Reshaping a minibinder for a Streptomyces immunity protein

The target is immunity protein 50 of a Streptomyces polymorphic toxin system, or possibly one domain of it: MQYKYRFMKGGVGLAADLSAHTEESESTPSTAVQIYQRLHVRLPTGHIYWKDAAWLSYGLSLHATELSPVDEGHLLVVVDSFTYPGADYRSEVAALAIDGWVHQSLNTPPCGISVSFDRSHRQFRFDWGPGMVPFNDDLPG

The starting design is a minibinder of 64 residues: SEEEEVKEILEFIIQLEKKIKELIEEAKENKEGSEEEIKIIGPLISILKILYIFYDLEIKKIKQ

The site centres on a helical stretch of the target carrying Ala53, Ala54, Ser57, Tyr58 and Ser61. Around it lie Trp50, a strand from Val33 to Tyr36, and a loop that includes Met132 to Phe135. The binder's first helix meets Trp50 and that loop, while its second runs along the target's helix and strand.

Nothing here is measured, and every structure and outcome is a computer prediction. We compare each mutant with the parent sequence, meaning the best design so far.

1. We begin with leucine in place of Ile9, and predicted binding is essentially unchanged. Both side chains, on the binder's first helix, rest against the target's Trp50. They are equally large and hydrophobic, so the indole ring seems to accept either shape. We keep isoleucine.

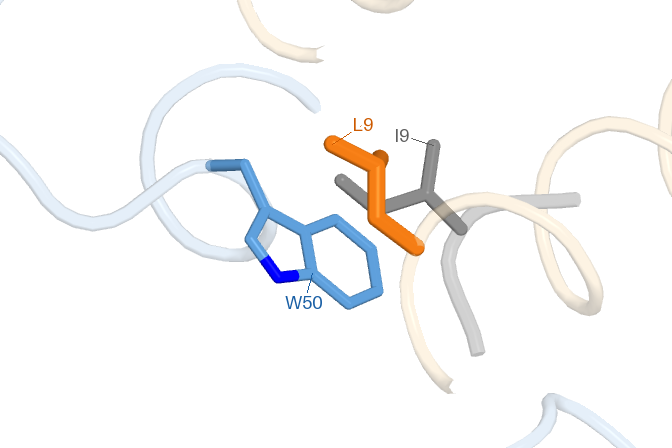
Leucine in place of Ile9 beside the target's Trp50, with the old side chain gray, the new one orange and target residues blue, as in all the close-ups. The close-ups each come from a single predicted structure, whose polar contacts are dashed; the text counts only contacts that most of the models share.

2. Serine in place of Pro43 brings a large predicted loss. In the parent, this proline on the second helix sits against the target's Ser61, whereas the mutant has no reliable placement on the target. Proline may matter both as a compact nonpolar surface and as a restraint on the backbone.

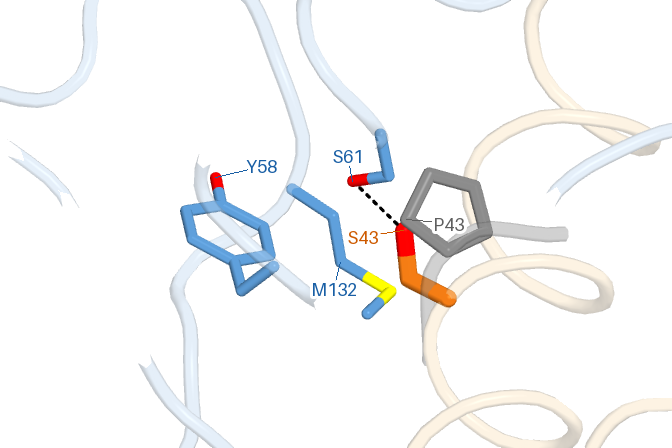
Serine in place of Pro43, with the target's Tyr58, Ser61 and Met132.

3. With phenylalanine in place of both Glu5 and Ile9, and alanine in place of Lys19, the mutant ranks far worse. The parent's Glu5 and Ile9 touch the target's Trp50, Glu5 with a hydrogen bond, and Lys19 bonds to the backbone of the target's Val133. Two new rings might crowd Trp50, but without a dependable complex we cannot assign blame.

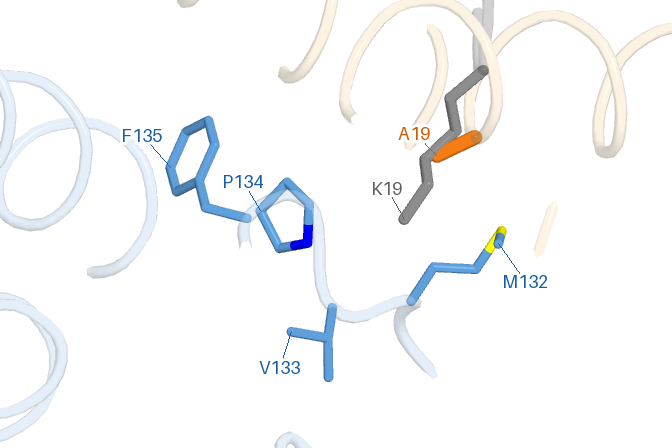
Alanine in place of Lys19, with the target's Met132, Val133, Pro134 and Phe135.

4. Next come tyrosine in place of Phe12, phenylalanine in place of Leu44 and glutamate in place of Leu51. Predicted binding is sharply reduced, and the docking becomes uncertain. The original residues cover a hydrophobic patch that includes the target's Trp50, Pro134 and Phe135. Burying a carboxylate there could be costly, though the added hydroxyl or bulk may also contribute.

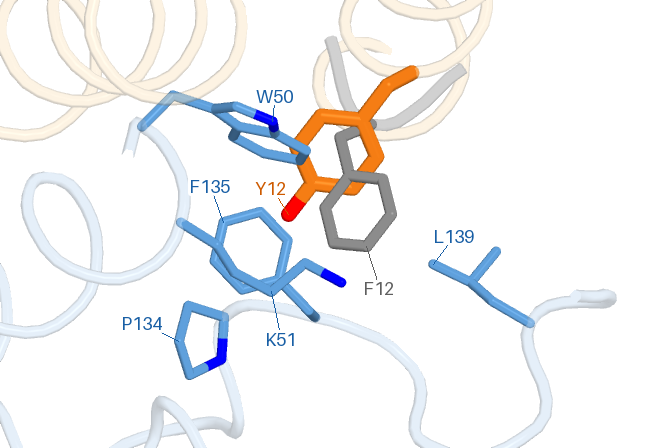
Tyrosine in place of Phe12, overlaid on the parent's pose, with the target's Trp50, Lys51, Pro134, Phe135 and Leu139.

5. Methionine in place of both Ile40 and Phe54 makes the modelled interaction weaker. Binder position 40 still touches the target's Met132. At position 54, methionine keeps the target's Trp50 and Ala53 but loses Thr45 and Ile48. A broad ring probably fills this spot better than a flexible chain, although neither mutation is tested alone.

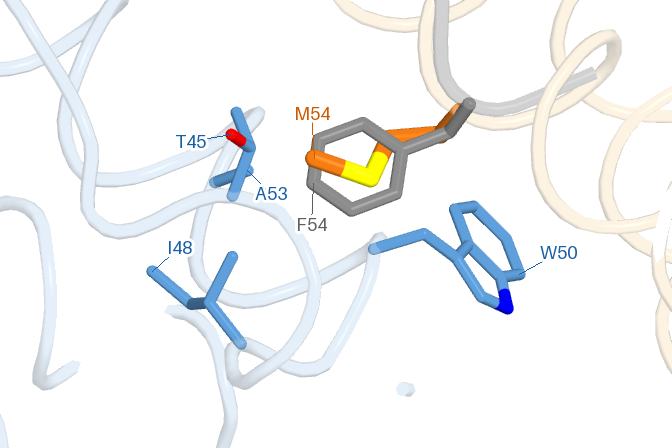
Methionine in place of Phe54, with the target's Thr45, Ile48, Trp50 and Ala53.

6. Tyrosine in place of Ile9, phenylalanine in place of Ile47 and serine in place of Ile53 together give a large predicted loss. The binder's Ile47 lies against the target's Ala54, Tyr58 and Phe135, where a ring may not fit. Its Ile9 meets Trp50, and its Ile53 only grazes Val33. No convincing complex emerges, so crowding remains a guess.

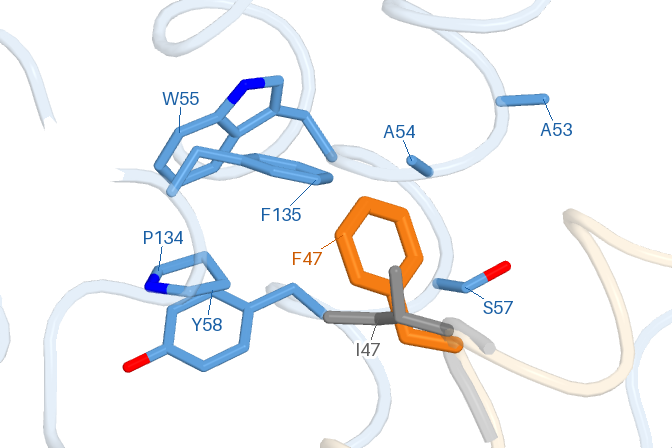
Phenylalanine in place of Ile47, overlaid on the parent's pose, with target residues including Ala54, Tyr58 and Phe135.

7. With serine in place of Lys19, predicted binding is reduced. Lysine reaches the backbone of the target's Val133, while serine hardly touches that residue, and two binder contacts with the target's Leu43 and Thr45 also go. The hydrogen bond is probably not the whole story, since the first mutant loses it without penalty.

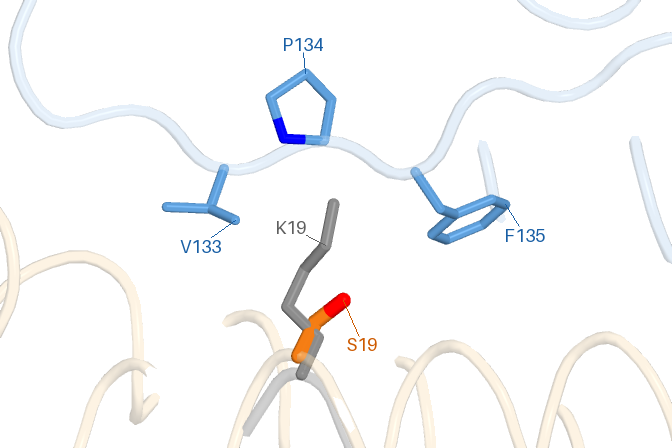
Serine in place of Lys19, with the target's Val133, Pro134 and Phe135.

8. We now put phenylalanine in place of Glu8, arginine in place of Lys49 and leucine in place of Ile50, and the mutant ranks much worse. Phenylalanine cannot make the parent's salt bridge to the target's Lys51. The other two mutations alter side chains facing the target's Val33, with Ile50 also meeting Leu43 and Ala53. The predicted placement is too uncertain to separate these effects.

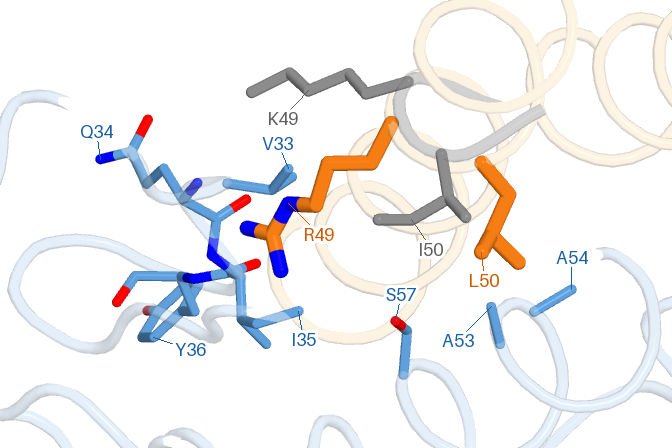
Arginine in place of Lys49 and leucine in place of Ile50, overlaid on the parent's pose, with target residues including Val33, Gln34 and Ala53.

9. Proline in place of Ile53 leaves the modelled interaction far weaker, with no settled binding position. The isoleucine merely brushes the target's Val33, so lost contact explains little. More likely, proline disrupts the binder's second helix, because it lacks the backbone NH needed in mid-helix.

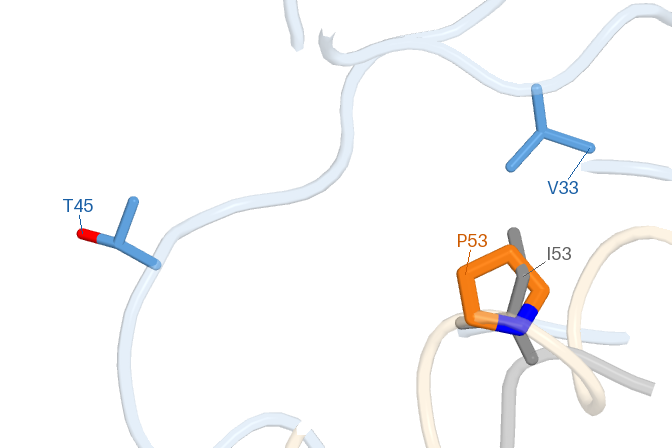
Proline in place of Ile53, with the target's Val33 and Thr45.

10. Phenylalanine in place of Glu8, with lysine in place of Leu51, produces a large predicted loss and no trustworthy complex. The salt bridge to the target's Lys51 is again impossible, and a charge replaces the leucine lying against its Trp50 and Phe135. Mutants with either charge at binder position 51 have now fared badly, suggesting a nonpolar requirement, though both carry other mutations.

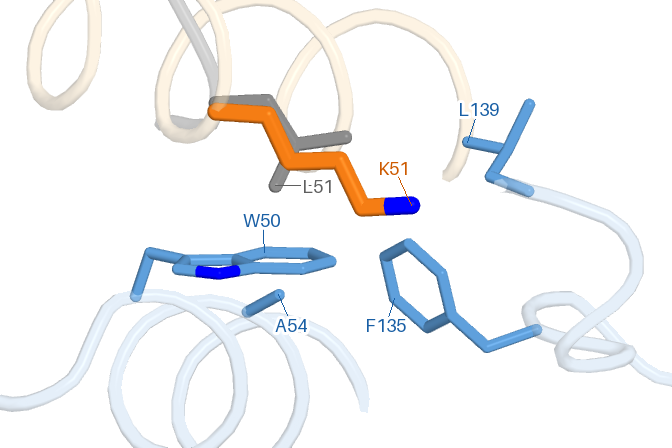
Lysine in place of Leu51, with the target's Trp50, Ala54, Phe135 and Leu139.

11. With arginine in place of Lys49 and threonine in place of Ile50, predicted binding is improved. Arginine trades contact with the target's Val33 for a hydrogen bond to the Gln34 backbone. Threonine gives up the target's Val33 and Leu43, but fits against Ala53 and Ala54 and hydrogen-bonds to Ser57. These polar partners plausibly explain the gain, though we cannot divide the credit. This mutant becomes the parent sequence.

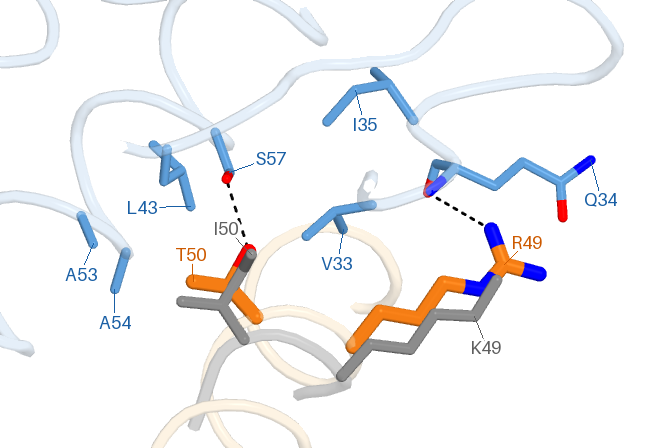
Arginine in place of Lys49 and threonine in place of Ile50, with target residues including Gln34, Ala53, Ala54 and Ser57.

12. The mutant with lysine in place of Glu8 and tyrosine in place of Arg49 ranks worse. Binder position 8 is by now marginal, only skimming the target's Trp50 with either residue. The new tyrosine loses arginine's bond to the target's Gln34 backbone and scarcely meets the strand. That seems the likelier cause, and new hydrogen bonds from the binder's Glu5 do not make up for it.

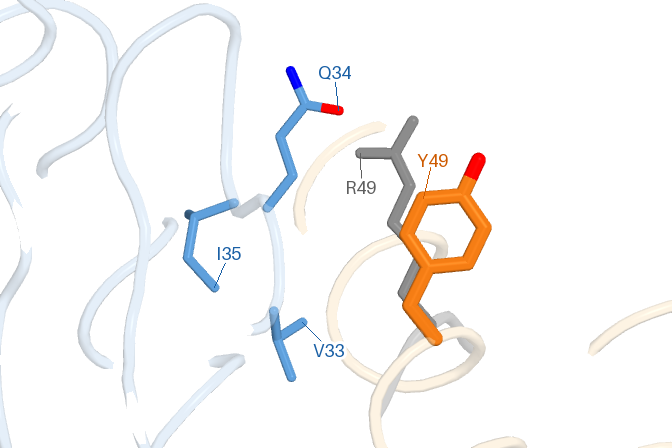
Tyrosine in place of Arg49, with the target's Val33, Gln34 and Ile35.

13. Lysine in place of Leu16, aspartate in place of Lys19 and asparagine in place of Leu57 greatly reduce predicted binding. In the parent, Leu16 covers the target's Phe135, Leu57 meets Thr45, and Lys19 lightly touches the loop. The mutant finds no clear docking position, perhaps because two hydrophobic contacts turn polar at once.

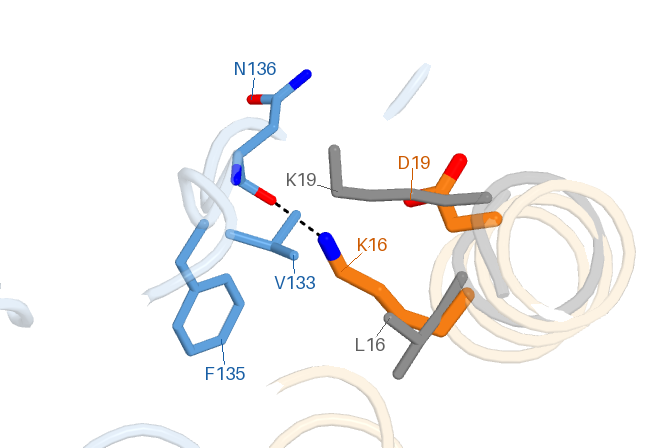
Lysine in place of Leu16 and aspartate in place of Lys19, with the target's Val133, Phe135 and Asn136.

14. Valine in place of Ile47 gives a predicted gain. It is one methylene smaller, yet still touches the target's Ala54, Tyr58 and Phe135. Elsewhere, the binder's Ile40 picks up the target's Gly131, and its Thr50 loses Ala54. The contacts alone do not explain the gain, but less bulk may let the helix settle more comfortably. We carry valine forward.

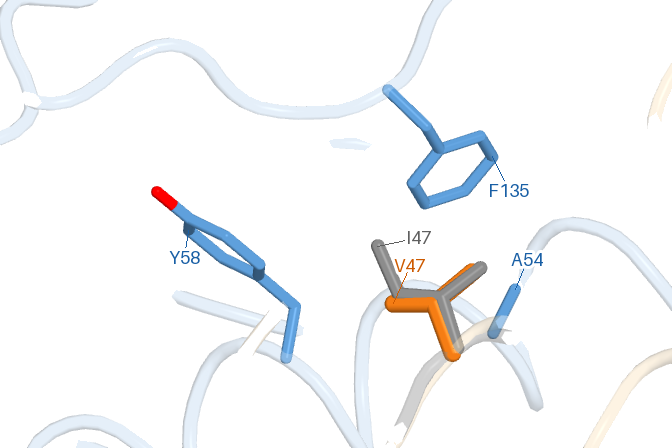
Valine in place of Ile47, with the target's Ala54, Tyr58 and Phe135.

15. With glutamine in place of Glu8 and alanine in place of both Ser46 and Val47, the modelled interaction gets stronger. Gln8 stays peripheral. Ala46 gives up a hydrogen bond to the target's Ile35 backbone but packs against Ile35 and Ser57. Ala47 keeps the target's Ala54 and Phe135 while releasing Tyr58, and the binder's Thr50 and Leu51 now reach that same Ala54. This suggests a closer fit between the helices, and all three mutations join the parent sequence.

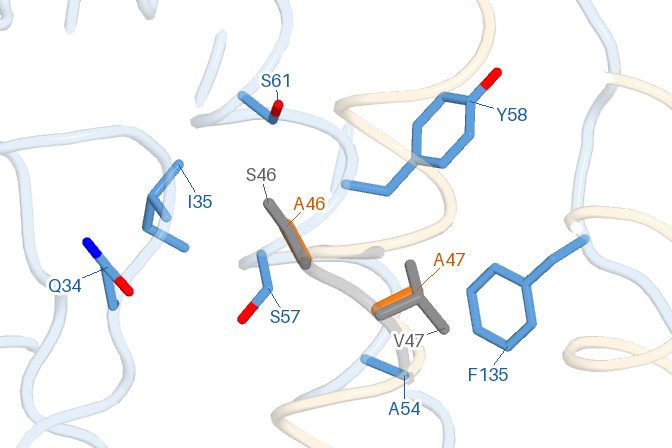
Alanine in place of Ser46 and Val47, with target residues including Ile35, Ala54, Ser57 and Phe135.

16. Isoleucine in place of Lys19, methionine in place of Thr50 and glutamine in place of Ile53 cause a steep predicted loss. The parent's Lys19 lies along the target's Val133 and Leu139, and its Ile53 barely meets Val33. Methionine removes the hydroxyl that bonds to the target's Ser57 and adds length opposite Ala53 and Ala54. That makes it a suspect, but there is no reliable complex to inspect.

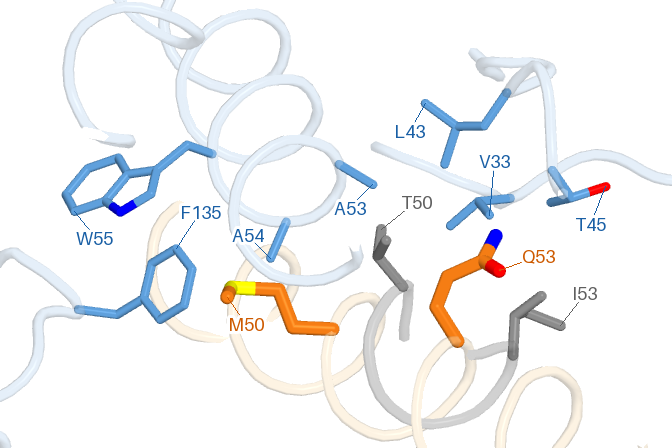
Methionine in place of Thr50 and glutamine in place of Ile53, overlaid on the parent's pose, with target residues including Val33, Ala53 and Ala54.

17. We try tyrosine in place of both Gln15 and Leu44, with isoleucine in place of Arg49, and the result ranks far worse. Tyr15 keeps the target's Leu139 and swaps Pro140 for Phe135. Tyr44 gains a hydrogen bond to the target's Val133 backbone but loses Tyr58 and Phe135. Ile49 touches the target's Val33 and cannot make arginine's bond to Gln34. The new contacts apparently fail to repay those surrendered.

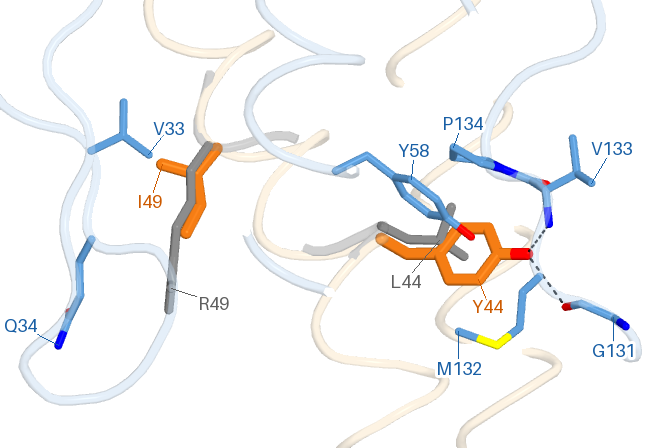
Tyrosine in place of Leu44 and isoleucine in place of Arg49, with target residues including Val33, Gln34, Tyr58 and Val133.

18. With aspartate in place of Phe12 and histidine in place of Pro43, predicted binding falls a long way. The parent's Phe12 spans the target's Trp50, Lys51, Phe135, Asn136 and Asp137, where a small acid would cover little and might be repelled by Asp137. Its Pro43 nestles against the target's Tyr58, Ser61 and Leu62. Either mutation could account for the mutant's uncertain placement.

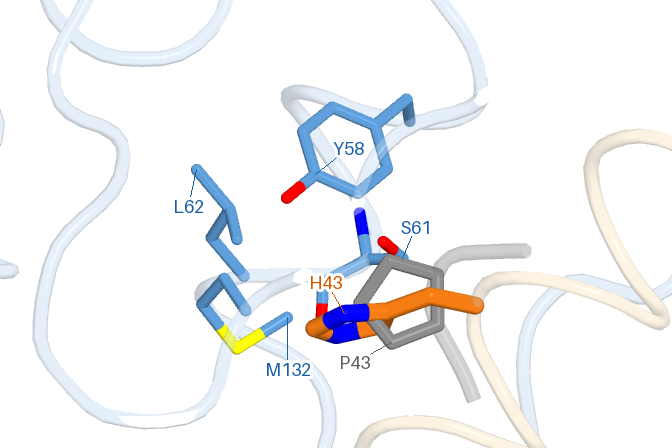
Histidine in place of Pro43, with the target's Tyr58, Ser61, Leu62 and Met132.

19. Histidine in place of Pro43, on its own, also gives a large predicted loss. No credible complex replaces proline's fit against the target's Tyr58, Ser61 and Leu62, so this mutation is enough to do the damage. Since small serine also fares badly, size alone is an unlikely explanation, and proline's rigid, nonpolar ring probably matters.

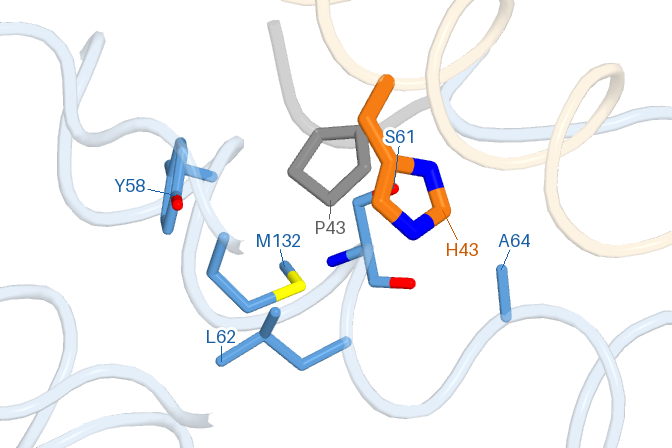
Histidine in place of Pro43, overlaid on the parent's pose, with the target's Tyr58, Ser61, Leu62, Ala64 and Met132.

The best design overall is mutant 15, which ranks far better than the start and has a confidently predicted interface. It carries Gln8, Ala46, Ala47, Arg49 and Thr50: SEEEEVKQILEFIIQLEKKIKELIEEAKENKEGSEEEIKIIGPLIAALRTLYIFYDLEIKKIKQ

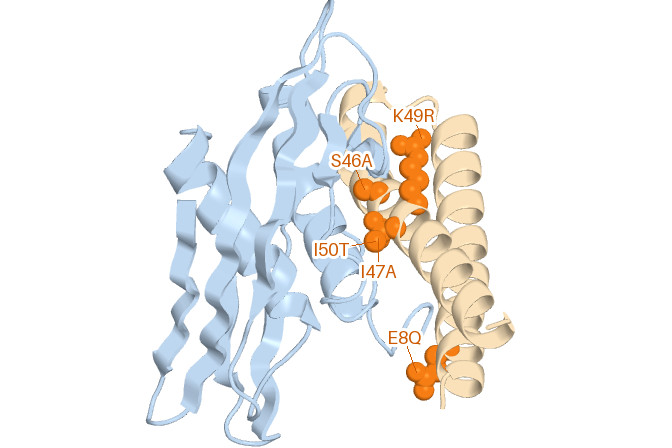
The final complex, with the target pale blue, the binder pale orange and the side chains that differ from the start as orange spheres.

So what does this target want? The predictions favor small side chains where the binder's second helix meets the target's helix: proline at 43, alanine at 46 and 47, and threonine at 50 to pair with the target's Ser57. Arginine at 49 supplies a hydrogen bond to the target's Gln34 backbone. Of these, only proline at 43 and the step from isoleucine to valine at 47 are supported by single mutations.

Around that centre, the predictions favor hydrophobic cover for the target's Trp50 and Phe135, from phenylalanines at binder positions 12 and 54, leucines at 16, 44 and 51, and isoleucine or leucine at 9. Lysine is preferred to serine at 19, while position 8 ends up contributing little contact.

The predictions argue against replacing the binder's Pro43 or putting a proline midway along its second helix. More tentatively, because the evidence comes from combined mutations, they disfavor charges on the hydrophobic face and bulkier side chains at binder positions 44, 47 and 50.